Q: What surface does this minibinder cover on its target, type II secretion system protein H from Lysobacter?

The target sequence is: MAVPSLVSTINRNRLSGTANELVASLQYARLEAIKRNASVEVCRSADQSTCSSGSGPWAAWIVVVPDGDGNGTANDSRVLQSFQVKSPVEVRSAVGNGKFTYRPDGFARASDTPRGAFLNTSFDICIATSYPAENLRRVRLISGGRVATDSLDGNGRCS

The starting binder is: NNKEKEKQKIRKFLRSIVDAVTDIASDIIKKLEKAKDDKKKKKKLFMIAQILIKMMQYLNYLLQQQ

Predicted complex (target, then binder):
Amino acid sequence: MAVPSLVSTINRNRLSGTANELVASLQYARLEAIKRNASVEVCRSADQSTCSSGSGPWAAWIVVVPDGDGNGTANDSRVLQSFQVKSPVEVRSAVGNGKFTYRPDGFARASDTPRGAFLNTSFDICIATSYPAENLRRVRLISGGRVATDSLDGNGRCS
Amino acid sequence: NNKEKEKQKIRKFLRSIVDAVTDIASDIIKKLEKAKDDKKKKKKLFMIAQILIKMMQYLNYLLQQQ
């Protein structure tokens, strides 16, 4: 019986599926920022409706347009996409405070200044398993725009 | 944009199907592990798991084409 190889195939699919959805959300958010000539946030969420600050696991993420009227009134946000992370997958990110923003020029920056340094960050998509040995996908946001994905051996752990 | 919202709905629907097939395959594998000395049951469960995994892989391929 090849039960371990069946488990590995299922978990590889779960990892790749979630990583691909995240990559798609990042690319979508960047494109929407350019198209709308407006900032678009990608953020951690607990309810798929609002951003949840903090450094813990991402149970979900959303793509939002904050302050939709642009006159300084922060009474409306519009959720453009949402994704619920499904067990046993865990998502963690190096981004501080659980969010970052694509600006109208299509670049994400490390601070809230319009000309701040380009953001470099990452997301770890993980299952706590040895099946497969490469139990982690790392989605990297590079210089505020480029996205790359790597498969990594996390030694069966997600932290 | 109505077209973009329709694409997102289709992707979410396909995702939910992929997740359901994946979970069923996982449950079948758990049953396979518990079947121990029943060789006839193990062979049947193994065949079902392989079919479900192929369905999962194909549906995930379709999802990526969206």

A: Its two helices cover the target's N-terminal helical stretch, which runs from hydrophobic residues to polar and charged ones, along with a nearby strand and loop. All the structures and effects described here are computed, by predicting each complex and scoring its interface, and none is measured.

Q: The binder's Asp23 forms salt bridges with target Arg14 and Lys86. What happens with tyrosine in place of Asp23?

A: The edit is predicted to be damaging, so the starting design stays. The tyrosine finds no lasting partner on the target. A neutral ring probably cannot stand in for a carboxylate that pairs with two positive side chains.

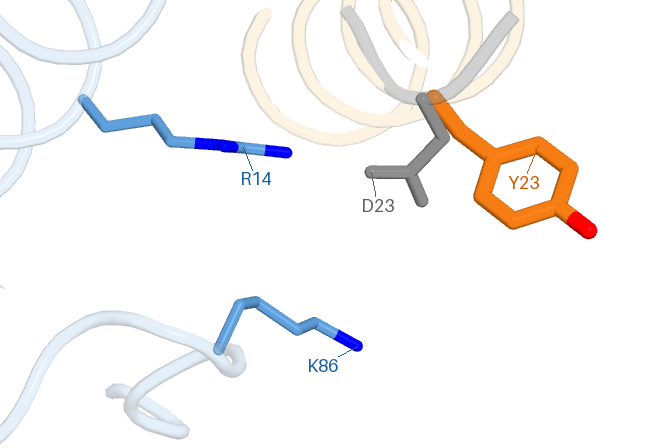
Tyrosine (orange) in place of binder Asp23 (gray), with target Arg14 and Lys86 in blue. The close-ups each come from a single predicted structure, whose polar contacts are dashed; the text counts only contacts that most of the models share.

Q: What about tyrosine in place of Val18, which grazes target Asn13 from the first helix?

A: That candidate comes out behind the start in the prediction. The tyrosine rests against Asn13 and hydrogen-bonds to its side chain and backbone. Other contacts appear too, but binder Lys12 loses its hydrogen bond to target Ser82, and binder Asp23 its salt bridge to target Arg14. Making room for the ring may cost more than the new contacts return.

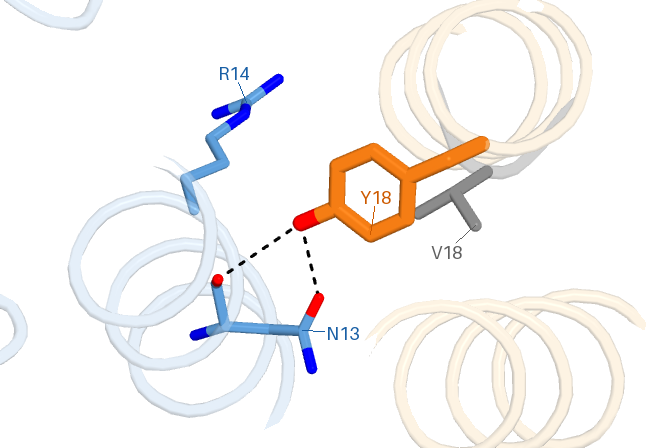
Tyrosine in place of binder Val18, with target Asn13 and Arg14.

Q: Suppose the binder has glutamine in place of Glu4, which lies against target Tyr28, and lysine in place of Phe13, which has no regular target partner?

A: The pair is predicted to be neutral and is not kept. Gln4 only brushes target Tyr28, Glu32 and Lys35, while Lys13 stays unengaged. Neither position seems to contribute much.

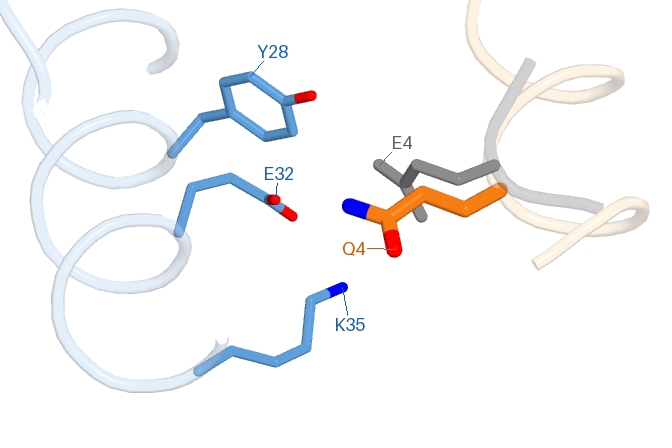
Glutamine in place of binder Glu4, with target Tyr28, Glu32 and Lys35.

Q: And glutamine in place of Glu4 together with methionine in place of Ile53? That isoleucine, in the second helix, sits against target Leu6 and Ile10.

A: This candidate is far inferior to the start by the score. Gln4 hydrogen-bonds to target Lys35, and Met53 contacts target Leu6, Thr9 and Ile10, but binder Asp23 loses its bridge to target Arg14. Since Gln4 is tolerated in the previous pair, suspicion falls on the longer, more flexible methionine, though it is not tested alone.

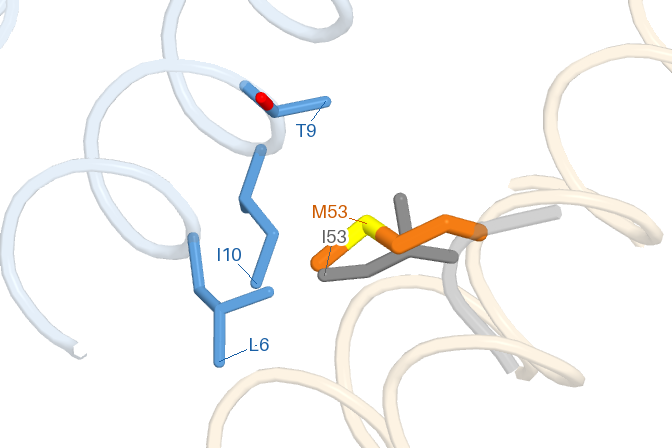
Methionine in place of binder Ile53, with target Leu6, Thr9 and Ile10.

Q: How about isoleucine in place of Val18 and glutamine in place of Asn60? Both original residues lightly touch target Asn13.

A: Together they are predicted to be advantageous, and this becomes the best design so far. Both new residues still only skim Asn13, with Gln60 also just reaching target Gly17. The contacts do not explain the gain, although both replacements generally suit a helix better than the originals.

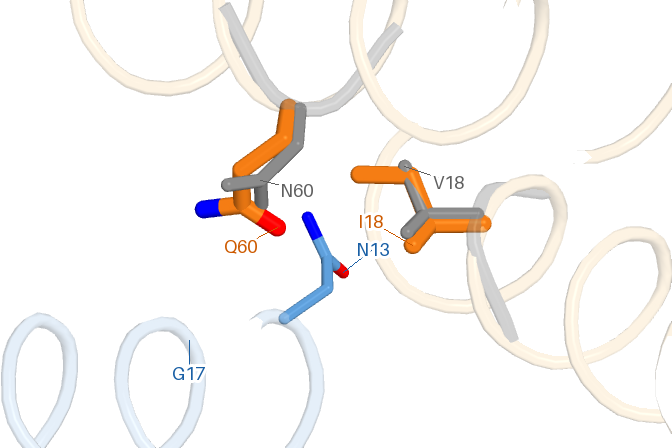
Glutamine in place of binder Asn60 and isoleucine in place of binder Val18, with target Asn13 and Gly17.

Q: Building on that, what of glutamate in place of Arg15 and threonine in place of Leu32? The arginine forms a salt bridge with target Glu21, and the leucine leans on target Val3.

A: The candidate is much less likely to bind, by the model. Glu15 contacts target Phe83 but puts negative charge beside Glu21, while Thr32 hardly reaches Val3, which binder Phe46 now contacts. Charge repulsion and poorer hydrophobic cover are both plausible causes, and this pair cannot separate them.

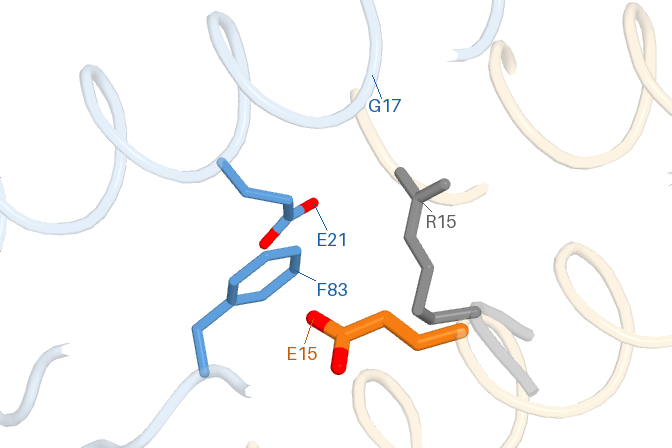
Glutamate in place of binder Arg15, with target Gly17, Glu21 and Phe83.

Q: Binder Thr22 rests against target Arg14. What does serine in place of Thr22 do?

A: It is predicted to be tolerated, without a gain to carry forward. Serine only grazes target Ile10 and Arg14. Binder Ser26 picks up a hydrogen bond to Arg14, perhaps offsetting the lost packing, and binder Ile29 trades target Ile10 for Val7.

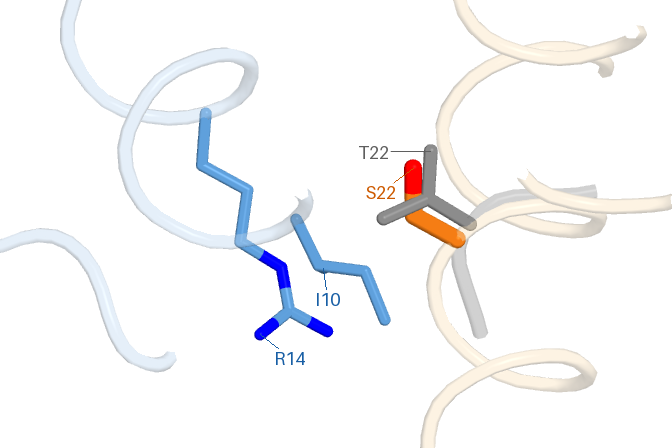
Serine in place of binder Thr22, with target Ile10 and Arg14.

Q: What about glutamate in place of Asp19 and arginine in place of Gln64? The originals make faint contact with target Lys86 and Asn20, respectively.

A: By the score, this is inferior to the best design so far. Glu19 now lies against Lys86, and Arg64 hydrogen-bonds to Asn20. Those closer contacts leave the decline unexplained.

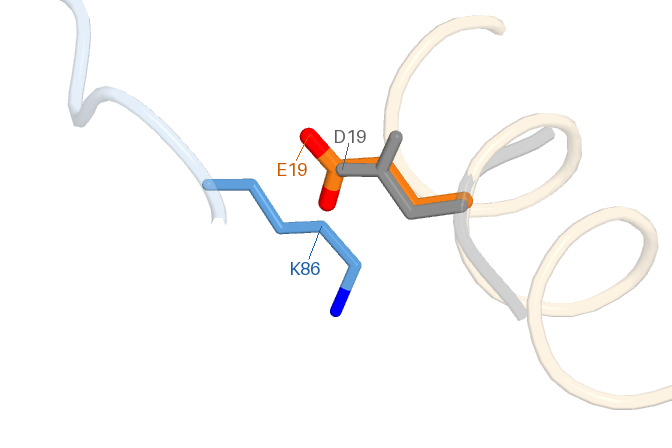
Glutamate in place of binder Asp19, with target Lys86.

Q: Binder Arg11 forms a salt bridge with target Glu21, and binder Met56 lies across target Ile10 and Asn13. What follows from isoleucine in place of Arg11 and tryptophan in place of Met56?

A: The combination is predicted to be severely deleterious. The model cannot place the binder reliably, so no new contacts can be described. The bulky tryptophan may not fit against the target helix, but a salt bridge is removed at the same time, leaving the cause uncertain.

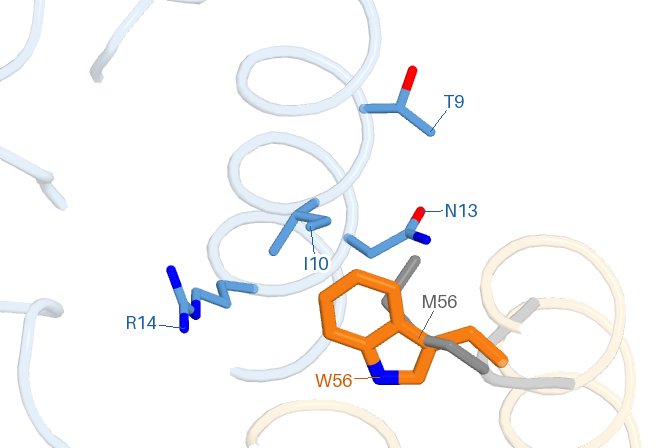
Tryptophan in place of binder Met56, with target Thr9, Ile10, Asn13 and Arg14.

Q: What about methionine in place of Phe46, with asparagine in place of Gln60? The phenylalanine covers target Met1 and Leu6, while the glutamine skims target Asn13 and Gly17.

A: The candidate comes out about level in the prediction, and neither edit is kept. Met46 holds Leu6 but not Met1, Asn60 hydrogen-bonds to Asn13, and binder Gln8 gains contact with target Gln81. Small gains and losses may cancel.

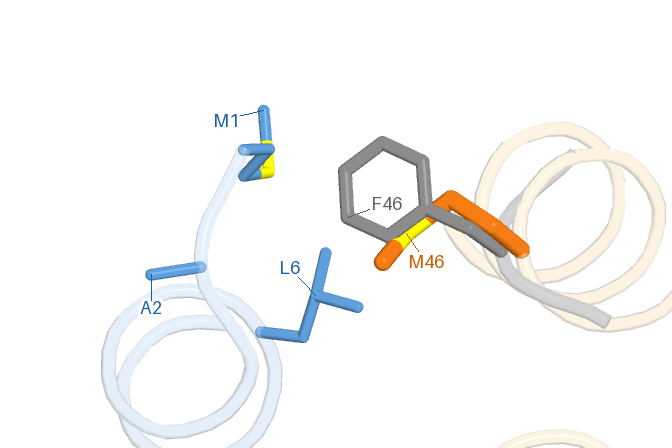
Methionine in place of binder Phe46, with target Met1, Ala2 and Leu6.

Q: And asparagine in place of Arg11, the partner of target Glu21, plus leucine in place of Glu33, which sits against target Val3?

A: These edits are predicted to be tolerated, leaving the best design so far unchanged. Asn11 has no consistent target contact, Leu33 still meets Val3, and binder Ile29 loses target Ile10. The Arg11 bridge appears dispensable, perhaps because binder Arg15 also pairs with Glu21, though the leucine could be masking a cost.

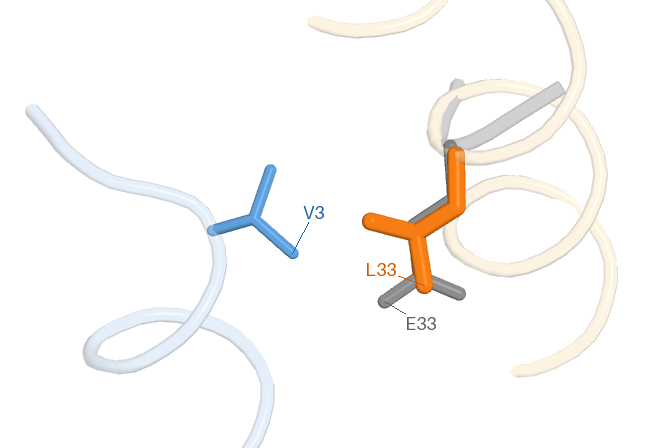
Leucine in place of binder Glu33, with target Val3.

Q: In the second helix, what of threonine in place of Ile53 and isoleucine in place of Gln57? Ile53 contacts target Leu6 and Ile10, and Gln57 brushes target Thr9 and Asn13.

A: The score is about the same, so neither is adopted. Thr53 sits against Leu6 and Thr9, and Ile57 keeps the same faint contacts. Binder Gln50 gains target Leu6, while binder Ile29 moves from target Ile10 to Val7. The interface seems able to adjust around a compact, branched residue at position 53.

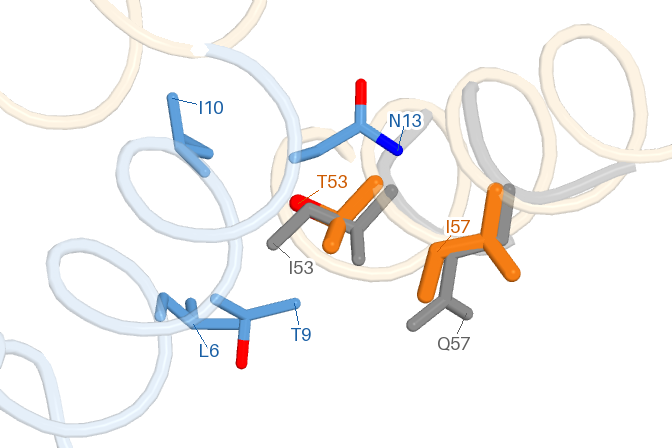
Threonine in place of binder Ile53 and isoleucine in place of binder Gln57, with target Leu6, Thr9, Ile10 and Asn13.

Q: What happens with tyrosine in place of Leu32, beside target Val3, and histidine in place of Met56, which spans target Ile10 and Asn13?

A: This candidate comes out far behind in the prediction. Tyr32 keeps Val3, and His56 contacts and hydrogen-bonds to Asn13 but no longer covers Ile10. Binder Ser26 and Ile29 gain contacts with target Arg14 and Val7, respectively. Losing methionine's flexible hydrophobic contact is a likely cause, though the tyrosine may share the blame.

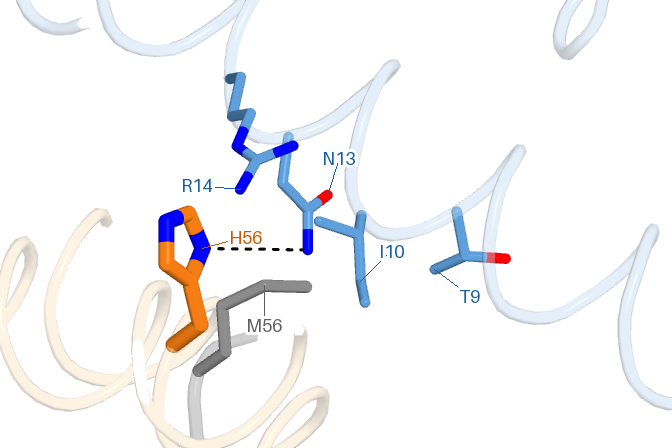
Histidine in place of binder Met56, with target Thr9, Ile10, Asn13 and Arg14.

Q: Binder Ile29, in the first helix, nestles against target Leu6 and Ile10. What about valine in place of Ile29?

A: The edit is predicted to be beneficial, and it joins Ile18 and Gln60 in the best design so far. Valine keeps Leu6 and gives up Ile10. The contacts alone do not explain the benefit, but a shorter side chain may let the helices settle together more comfortably.

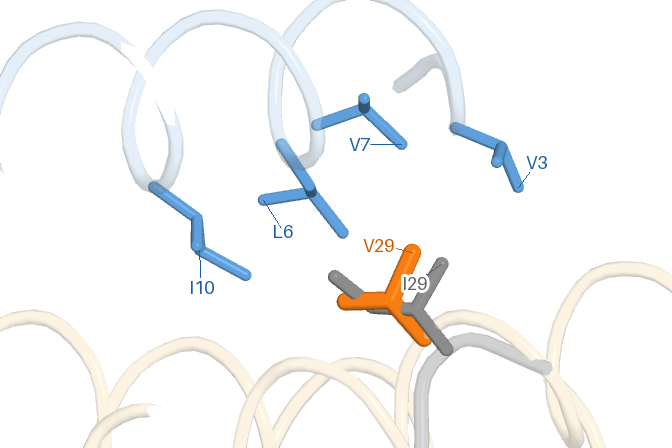
Valine in place of binder Ile29, with target Val3, Leu6, Val7 and Ile10.

Q: What about serine in place of Lys12, which hydrogen-bonds to target Ser82, and arginine in place of Lys42, which has no stable target contact?

A: By the model, the candidate is about as likely to bind, and it is set aside. Neither new residue engages the target steadily, and binder Gln8 loses its hydrogen bond to the backbone of target Leu80. These bonds to the strand appear to add little, perhaps because water competes for them.

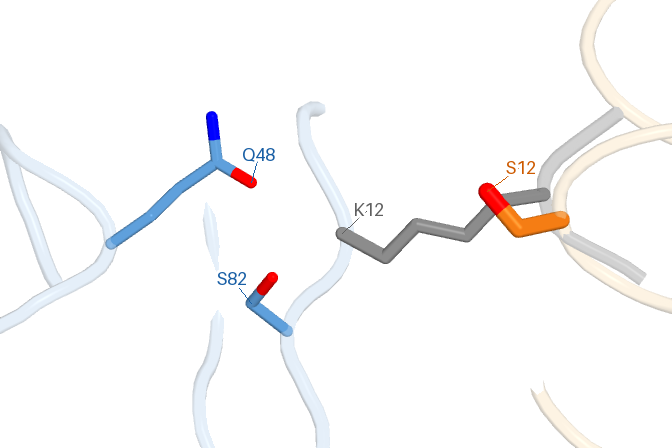
Serine in place of binder Lys12, with target Gln48 and Ser82.

Q: And asparagine in place of Gln60 on its own, where the glutamine lightly touches target Asn13 and Gly17?

A: That reversal is predicted to be deleterious, so glutamine stays. Asparagine grazes the same residues, so the contacts offer no explanation. Glutamine may support the helix better, but the same reversal is tolerated alongside Met46 in the Ile29 design, suggesting that its value depends on context.

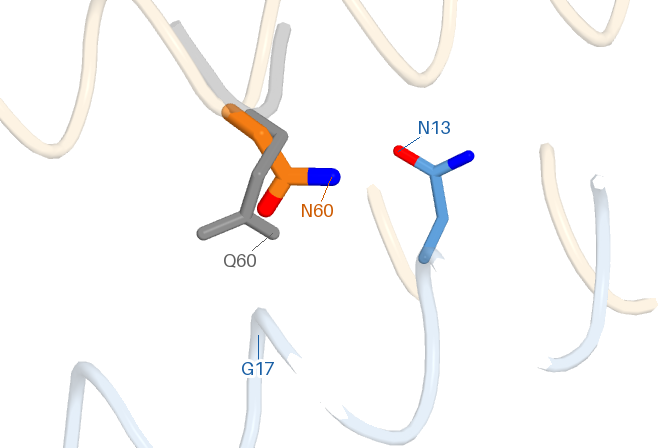
Asparagine in place of binder Gln60, with target Asn13 and Gly17.

Q: Which design is best overall?

A: It has isoleucine in place of Val18, valine in place of Ile29 and glutamine in place of Asn60. It is superior to the start by the score, and its interface is predicted with confidence.

Its sequence is: NNKEKEKQKIRKFLRSIIDAVTDIASDIVKKLEKAKDDKKKKKKLFMIAQILIKMMQYLQYLLQQQ

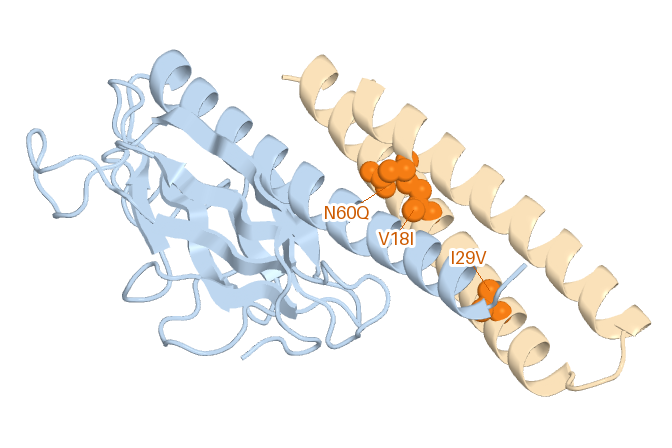
The final complex, with the target pale blue, the binder pale orange and side chains that differ from the start as orange spheres.

Q: What does this target want from a binder?

A: The predictions favor hydrophobic cover at the target's N-terminal end, where binder Val29, Leu32, Phe46, Ile53 and Met56 collectively meet target Met1, Val3, Leu6 and Ile10. Compact, branched side chains seem to suit binder positions 29 and 53, and flexible methionine position 56. Farther along, they favor opposite charges: binder Asp23 with target Arg14 and Lys86, and binder Arg15 with target Glu21. Binder Ile18 and Gln60 are favored together near target Asn13.

They argue against tyrosine at binder position 18 or 23, and against disturbing Asp23's bridge to target Arg14. On the less certain evidence of paired edits, they also disfavor a negative charge at binder position 15, methionine at 53 and aromatic rings at 56. Extra contacts alone do not make a design more likely to bind, by the model.